The target is a CdiI immunity protein domain-containing protein from Intrasporangium, and the sequence used here may be just one domain of it. The binding site combines helical surface with loops, including the C-terminal tail.

Target sequence: MEYVPVVDRPPGPRISREPLDQYPYLRGLSLDWLDRYDESALDEVDEFLRSHREGIDRESAGHDLSVYLCNWVVVNVEAAYWVLDQFGTCYVELGDVQLDPYRHVVQCIADRRPVARRFVLQAWKLEPPGLV

The binder is an antibody Fv, starting from these heavy and light chains: VH: DVQLQESGPSLVKPSQTLSLTCSVTGDSISNRFWSWIRKFPGNRLEYMGYVNRKGITYYNPSLKSRISITRDTSKNQYYLDLNSVTTEDTATYYCANKSLEYWGQGTLVTVSA VL: DIVLTQSPATLSVTPGNSVSLSCRASQSIENRLHWYQQKSHESPRLLIKFANQLESGIPSRFSGSGSGTDFTLSINSVETEDFGMYFCQQSDDRPPTFGGGTKLEIK

The predicted pose of the binder on its target:
């Protein structure tokens, strides 16, 4: 997970603790777990990653899965939230780090490797005491 | 600031459901994740589970088939239900936020025939 | 589950002296170890998070150290209000678990 220090910047970005529904490519695949943010949905993500699906656009799926995993973290990791900066960029902040799973997710799609539980475990380990 | 208060019966019979309420003041329960912890005789603490802002729960696997944590945002309360209790469930029960920074006073629940 | 073993179980000290309490984890938990104080008839109170980060409002005579599997809570110049139970808690893996506690009592 990459670390990016928060510094002074132009008038403040908007933040949100609600999921962002931005999965246009995955919505076209009729995946029934895209609106679920429970732990069973992580198993669905990893099964999707393991499946050999012909015609998958890795860049588009990578983008949408990255948004989905960040949404899952925002819903399930209390300290996490979306940031929309003045340039239209959306990312999740958790403590002093920004979550940017995109490149890792794209590589996991290429390799058909599970990523979901490892990604959320990393986020949980950054949260204050009381829970993984 | 944030204050939590447990309420419910102090005596429950074996095989019944233990039901507790946590009343929260000083913040909306919609803004945080909320948990239940218990302390057994002999000072052993056990994290039981939590509920998040969307009502999604995590439960300790040792309790998963018996535990339910729910909430009522209009009353600013969240709840613990523990089914099929035995004398081994006798403990002081605490509500707390998920990160365990704010705790209630605790309520002793005895499970006895 | 990750087991946390606290020692000693009881520690008797004269106010003004310094003490150290040990917590040992059954596997590496990096820095994800937290310390709580619980006095009689009170709820637990967070003292130190992430091994060495003092919680706001906690006196500076409390400090924490360690990483991996071995952790220490130190109290420099114990005061009478410090007597009670001390628990460590890990947040590295589910479920979160607590140590068995150390009772700090007056000698």
């Amino acid at each position: 997970m990459e670390y990016v220090p928060v510094v002074d910047r132009p008038p403040g970005p908007r933040i949100s603790r609600e999921p962002l529904d931005q999965y246009p490519y995955l919505r076209g695949l009729s995946l029934d777990w895209l609106d679920r943010y429970d732990e069973s949905a992580l198993d669905e993500v990893d099964e999707f990653l393991r499946s050999h699906r012909e015609g998958i656009d890795r860049e588009s799926a990578g983008h949408d899965l990255s948004v989905y995993l960040c949404n899952w973290v925002v819903v399930n990791v209390e300290a996490a939230y979306w940031v929309l900066d003045q340039f239209g960029t959306c990312y999740v902040e958790l403590g002093d780090v920004q979550l940017d799973p995109y490149r890792h997710v794209v590589q996991c799609i290429a390799d058909r490797r599970p990523v979901a539980r490892r990604f959320v475990l990393q986020a949980w380990k950054l949260e204050p005491p009381g829970l993984v | 600031d944030v204050q939590l208060q447990e309420s419910g019966p102090s005596l429950v019979k074996p095989s019944q459901t233990l039901s507790l309420t946590c009343s929260v003041t000083g913040d909306s329960i919609s803004n945080r994740f909320w948990s239940w912890i218990r302390k057994f005789p002999g000072n052993r603490l056990e994290y039981m589970g939590y509920v998040n802002r969307k009502g999604i729960t995590y439960y300790n696997p040792s309790l998963k088939s018996r535990i339910s944590i729910t909430r009522d945002t209009s009353k600013n309360q969240y709840y613990l239900d523990l089914n099929s209790v035995t004398t081994e469930d006798t403990a002081t029960y605490y509500c707390a936020n998920k990160s365990l920074e704010y705790w209630g006073q605790g309520t002793l629940v005895t499970v006895s025939a | 589950d990750i087991v946390l073993t606290q020692s000693p179980a009881t520690l008797s000290v004269t106010p003004g002296n310094s003490v150290s309490l040990s917590c040992r984890a059954s596997q590496s938990i990096e820095n994800r170890l937290h310390w709580y104080q619980q006095k009689s008839h009170e709820s637990p109170r967070l003292l130190i998070k992430f091994a060495n980060q003092l919680e706001s409002g906690i006196p500076s005579r409390f400090s924490g150290s360690g990483s991996g599997t071995d952790f220490t809570l130190s109290i420099n110049s114990v005061e009478t209000e410090d007597f009670g139970m001390y628990f460590c808690q890990q947040s590295d893996d589910r479920p979160p678990t607590f140590g068995g506690g150390t009772k700090l009592e007056i000698k």

Residues are numbered sequentially along each chain, not by an antibody scheme. Binder residues are marked heavy or light, and all others belong to the target. The site takes in R17 to P19, Y37 to E39, V74 to E78, and much of the stretch from W124 to V132. Every complex described is a model, and every outcome is a prediction drawn from such models, not a measurement. Each round is compared with the baseline, the best design up to that point.

Round 1 tries heavy N52I + light D92Y. Heavy N52, in CDR-H2, hydrogen bonds to N76 and the backbone of V75, while light D92, in CDR-L3, forms a salt bridge with K125. Computed binding goes down sharply, and no reliable pose emerges. Isoleucine's side chain cannot hydrogen bond and tyrosine has no negative charge, so either change could be responsible.

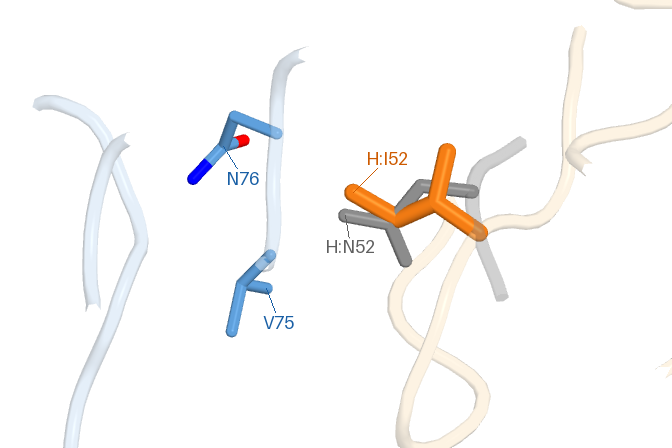
Heavy N52I beside V75 and N76, with the old side chain in gray, the new one in orange and target residues in blue. Throughout, dashed lines are the polar contacts of just the one model drawn; the text follows the consensus of the predictions, so the two can differ.

Round 2 makes two substitutions in CDR-L3, light R94L + light P96V. Light R94 pairs with the charge of E39 and rests against W124 and V132, and light P96 lies against L131. The result is a steep drop in computed binding, with no trustworthy placement of the antibody. Leucine cannot supply the salt bridge, and replacing proline may loosen the loop, but the two effects cannot be separated.

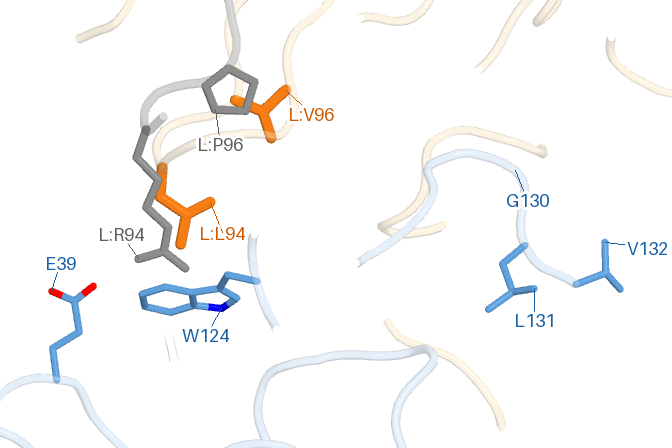
Light R94L + light P96V with E39, W124, G130, L131 and V132.

Round 3 tests heavy R32K + heavy R53Q. Heavy R32, in CDR-H1, only grazes E78. Heavy R53, in CDR-H2, hydrogen bonds to the backbone of E78 and lies against both E78 and the like-charged R17. Computed binding falls a long way, leaving the pose uncertain. Any relief from repulsion with R17 seems outweighed, perhaps by losing arginine's reach toward E78, though heavy R32K may contribute.

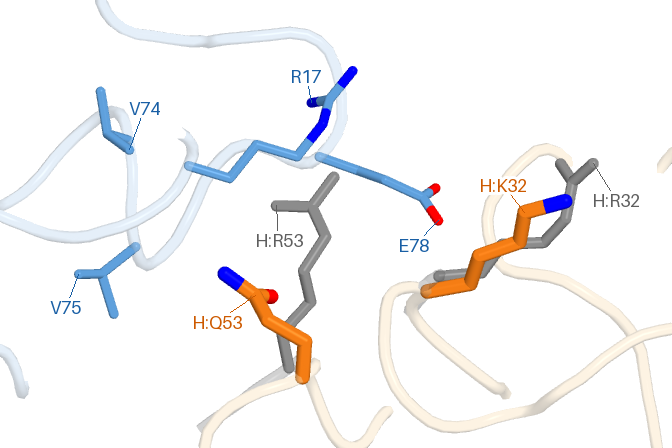
Heavy R32K + heavy R53Q near R17, V74, V75 and E78.

Round 4 introduces heavy S99H in CDR-H3, where the serine merely brushes E78, P128, P129 and G130. Computed binding goes up, and heavy S99H joins the baseline. The histidine hydrogen bonds to E78 and E127 and nestles against both. Its larger polar ring probably spans a gap that serine is too short to fill.

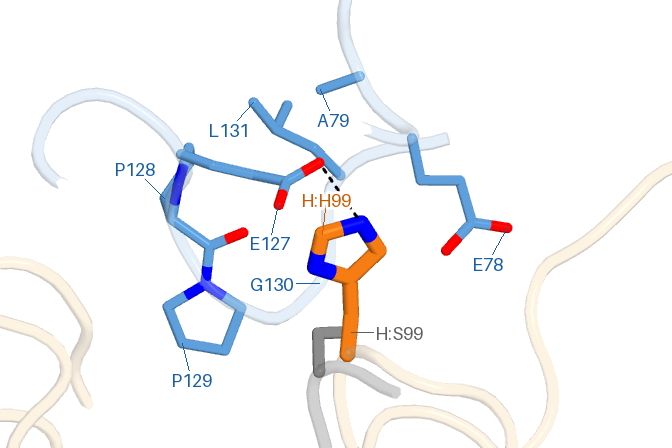
Heavy S99H among E78, E127 and neighboring target residues.

Round 5 combines heavy Y50V + heavy K98Y. In the baseline, heavy Y50 of CDR-H2 makes only faint contact with N76 and W124, and heavy K98 of CDR-H3 forms a salt bridge with E127. Computed binding goes far down, and the complex cannot be modeled with confidence. Losing the charge pair is a plausible cause, as is a cavity left by the smaller valine.

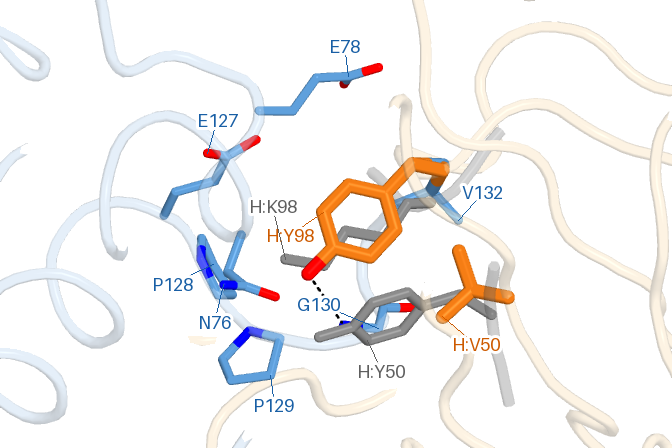
Heavy Y50V + heavy K98Y with N76, E78, E127 and nearby tail residues.

Round 6 tries heavy K98R + light R32S. Heavy K98 is again paired with E127. Light R32, in CDR-L1, lies along K125 and hydrogen bonds to its backbone despite their like charges. A large fall in computed binding follows, without a dependable pose. Heavy position 98 stays positive, so lost charge there cannot be the explanation. Arginine may fit poorly in lysine's place, or serine may be too short to reach K125.

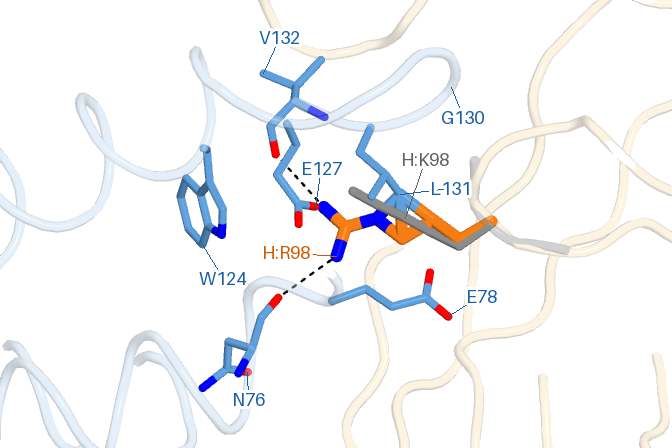
Heavy K98R with E78, W124, E127 and surrounding target residues.

In round 7 the substitutions are heavy F33N + heavy N52I. Heavy F33, in CDR-H1, covers N76, V77 and E78, and its backbone hydrogen bonds to E78. Heavy N52 holds V75 and N76 next door. Computed binding goes down heavily, and no convincing pose is found. The pair removes an aromatic surface and a hydrogen-bonding amide from the same patch, which likely weakens its hold on this segment.

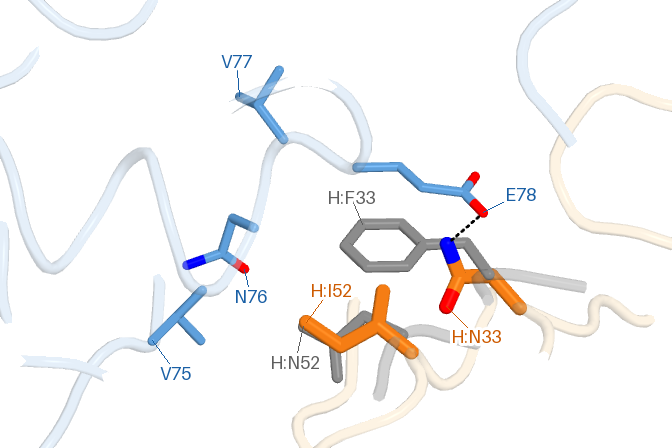
Heavy F33N + heavy N52I against V75, N76, V77 and E78.

Round 8 pairs heavy F33S + light F50Y. The heavy-chain phenylalanine lies across N76 to E78, and the light-chain one, in CDR-L2, leans on P128. Here computed binding drops steeply, and the pose is unresolved. Serine can keep a backbone hydrogen bond but cannot replace a ring's packing. That reading also fits round 7, although the added hydroxyl at light position 50 could be costly too.

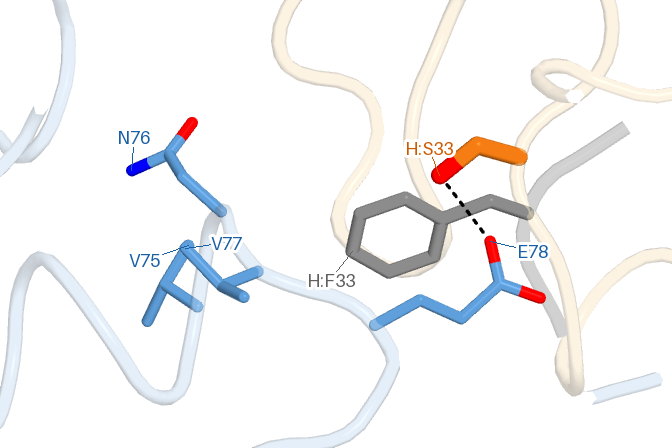
Heavy F33S beside V75, N76, V77 and E78.

Round 9 makes heavy N52D + heavy Y58T, both in CDR-H2. Heavy N52 has its hydrogen bonds to V75 and N76, while heavy Y58 hardly reaches E39. Computed binding again goes far down, with no credible pose. Aspartate has nearly the shape of asparagine but cannot normally donate a hydrogen bond, which may matter beside a backbone carbonyl. The effect of heavy Y58T alone is unknown.

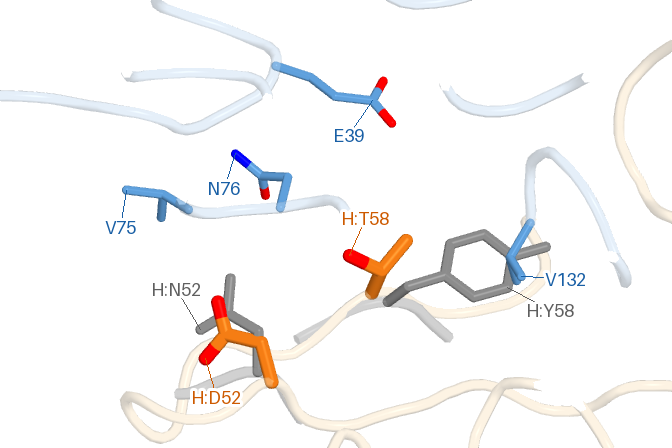
Heavy N52D + heavy Y58T with E39, V75, N76 and V132.

Round 10 tests heavy E101G + light F50A. Heavy E101, in CDR-H3, just skims G130 and L131, and light F50 rests on P128. Computed binding goes up, so both substitutions enter the baseline. The pose shifts: light A50 sits against P129, heavy G101 grazes V132, heavy H99 gains contact with V132, and light K49 moves from P129 to G130. Smaller side chains may give the tail room to settle, and removing a glutamate may suit its acidic end. Neither substitution can be credited alone.

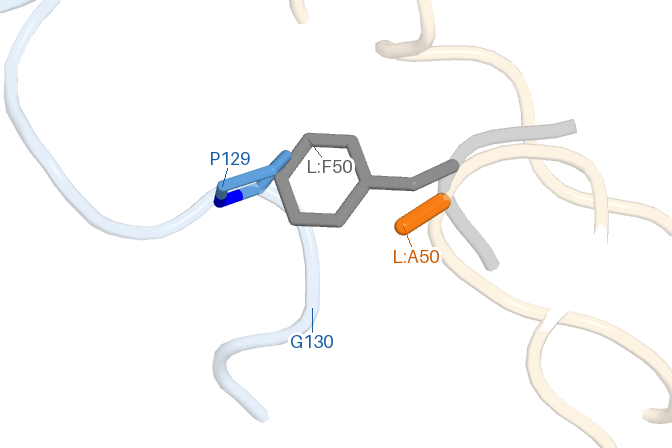
Light F50A with P129 and G130, the old binder laid onto the new pose.

Round 11 tries heavy K54Y + light R32G. Heavy K54, in CDR-H2, forms a salt bridge with E18 and touches V75, and light R32 still hydrogen bonds to the backbone of K125. Computed binding plunges, and no pose can be trusted. Tyrosine lacks the charge for E18 and glycine has no side chain to offer K125, so the antibody may lose anchors in both chains.

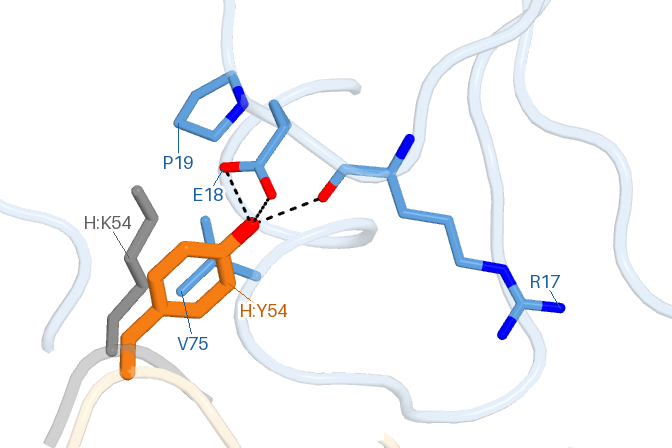
Heavy K54Y near R17, E18, P19 and V75.

Round 12 makes the single substitution heavy N52S, replacing the amide that hydrogen bonds to V75 and N76. Computed binding goes down. The serine only brushes V75, and both hydrogen bonds are gone. Heavy H99 also loses V132, and new packing elsewhere, against E78, E127 and P129, does not compensate. Together with the isoleucine and aspartate variants, this suggests the position needs asparagine's combination of length and hydrogen-bond donation.

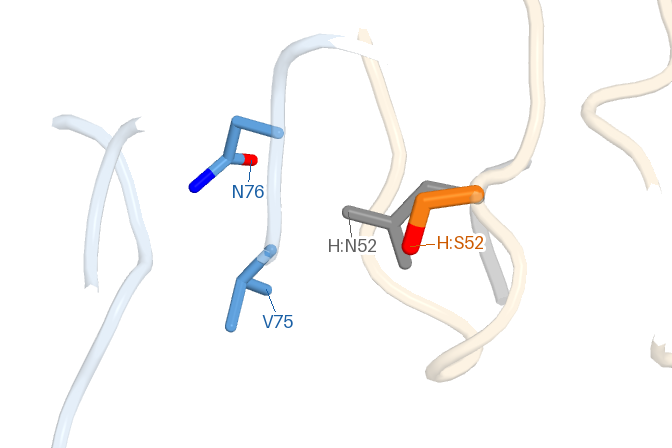
Heavy N52S beside V75 and N76.

Round 13 tests light D92Y by itself, at the aspartate that forms a salt bridge with K125. Computed binding stays about level, and the baseline is kept. The tyrosine lies against K125, while light R32 gains contact with P129 and a hydrogen bond to the backbone of E127. These contacts may offset the lost charge pair. That makes heavy N52I the likelier cause of the drop in round 1, although the baseline differs.

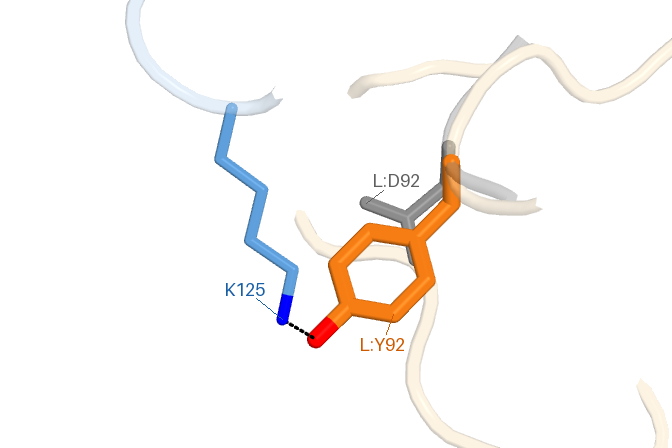
Light D92Y beside K125.

Round 14 introduces light K49L at a framework position where the lysine rests against G130. There is little change in computed binding, so the baseline stands. Leucine touches both P129 and G130, heavy R32 picks up V132, and heavy H99 trades V132 for E127. The position seems to supply mostly packing, which either side chain can provide.

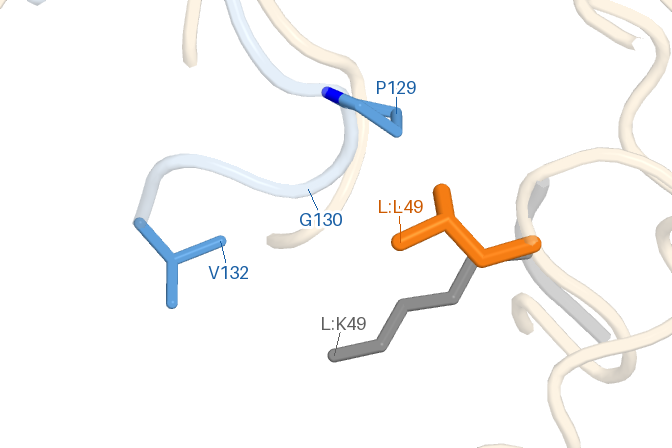
Light K49L with P129, G130 and V132.

The best design overall carries heavy S99H + heavy E101G + light F50A. Its computed binding is far above that of the starting antibody, and its interface is modeled with confidence.

Final sequences: VH: DVQLQESGPSLVKPSQTLSLTCSVTGDSISNRFWSWIRKFPGNRLEYMGYVNRKGITYYNPSLKSRISITRDTSKNQYYLDLNSVTTEDTATYYCANKHLGYWGQGTLVTVSA VL: DIVLTQSPATLSVTPGNSVSLSCRASQSIENRLHWYQQKSHESPRLLIKAANQLESGIPSRFSGSGSGTDFTLSINSVETEDFGMYFCQQSDDRPPTFGGGTKLEIK

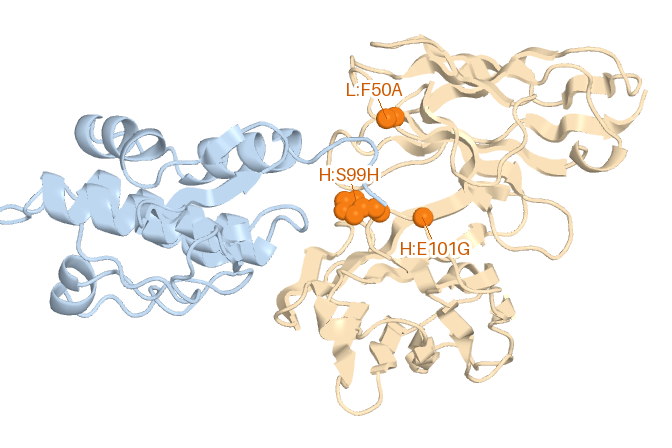
The whole final complex, with the target in pale blue, the binder in pale orange and side chains that differ from the start as orange spheres.

The predictions favor a binder that holds the V75 to E78 segment closely while leaving room for the tail. The best-supported choices are asparagine at heavy 52, for V75 and N76, and histidine at heavy 99, which in the final model hydrogen bonds to E78 and rests against L131 and V132. Serine does less well at both. Near the tail, the favored pair is small: glycine at heavy 101 with alanine at light 50.

The models also support an aromatic ring at heavy 33 and long, positive side chains at heavy 53 for the E78 backbone, heavy 54 for E18, light 32 for the K125 backbone and light 94 for E39. Lysine at heavy 98 is worth keeping too, though its salt bridge is not among the final contacts. These positions were changed only in pairs, so their individual importance is inferred. Light 92 tolerates aspartate or tyrosine, and light 49 lysine or leucine. What the predictions discourage is shortening or neutralizing the anchoring side chains, or removing an arginine merely because a like charge sits nearby.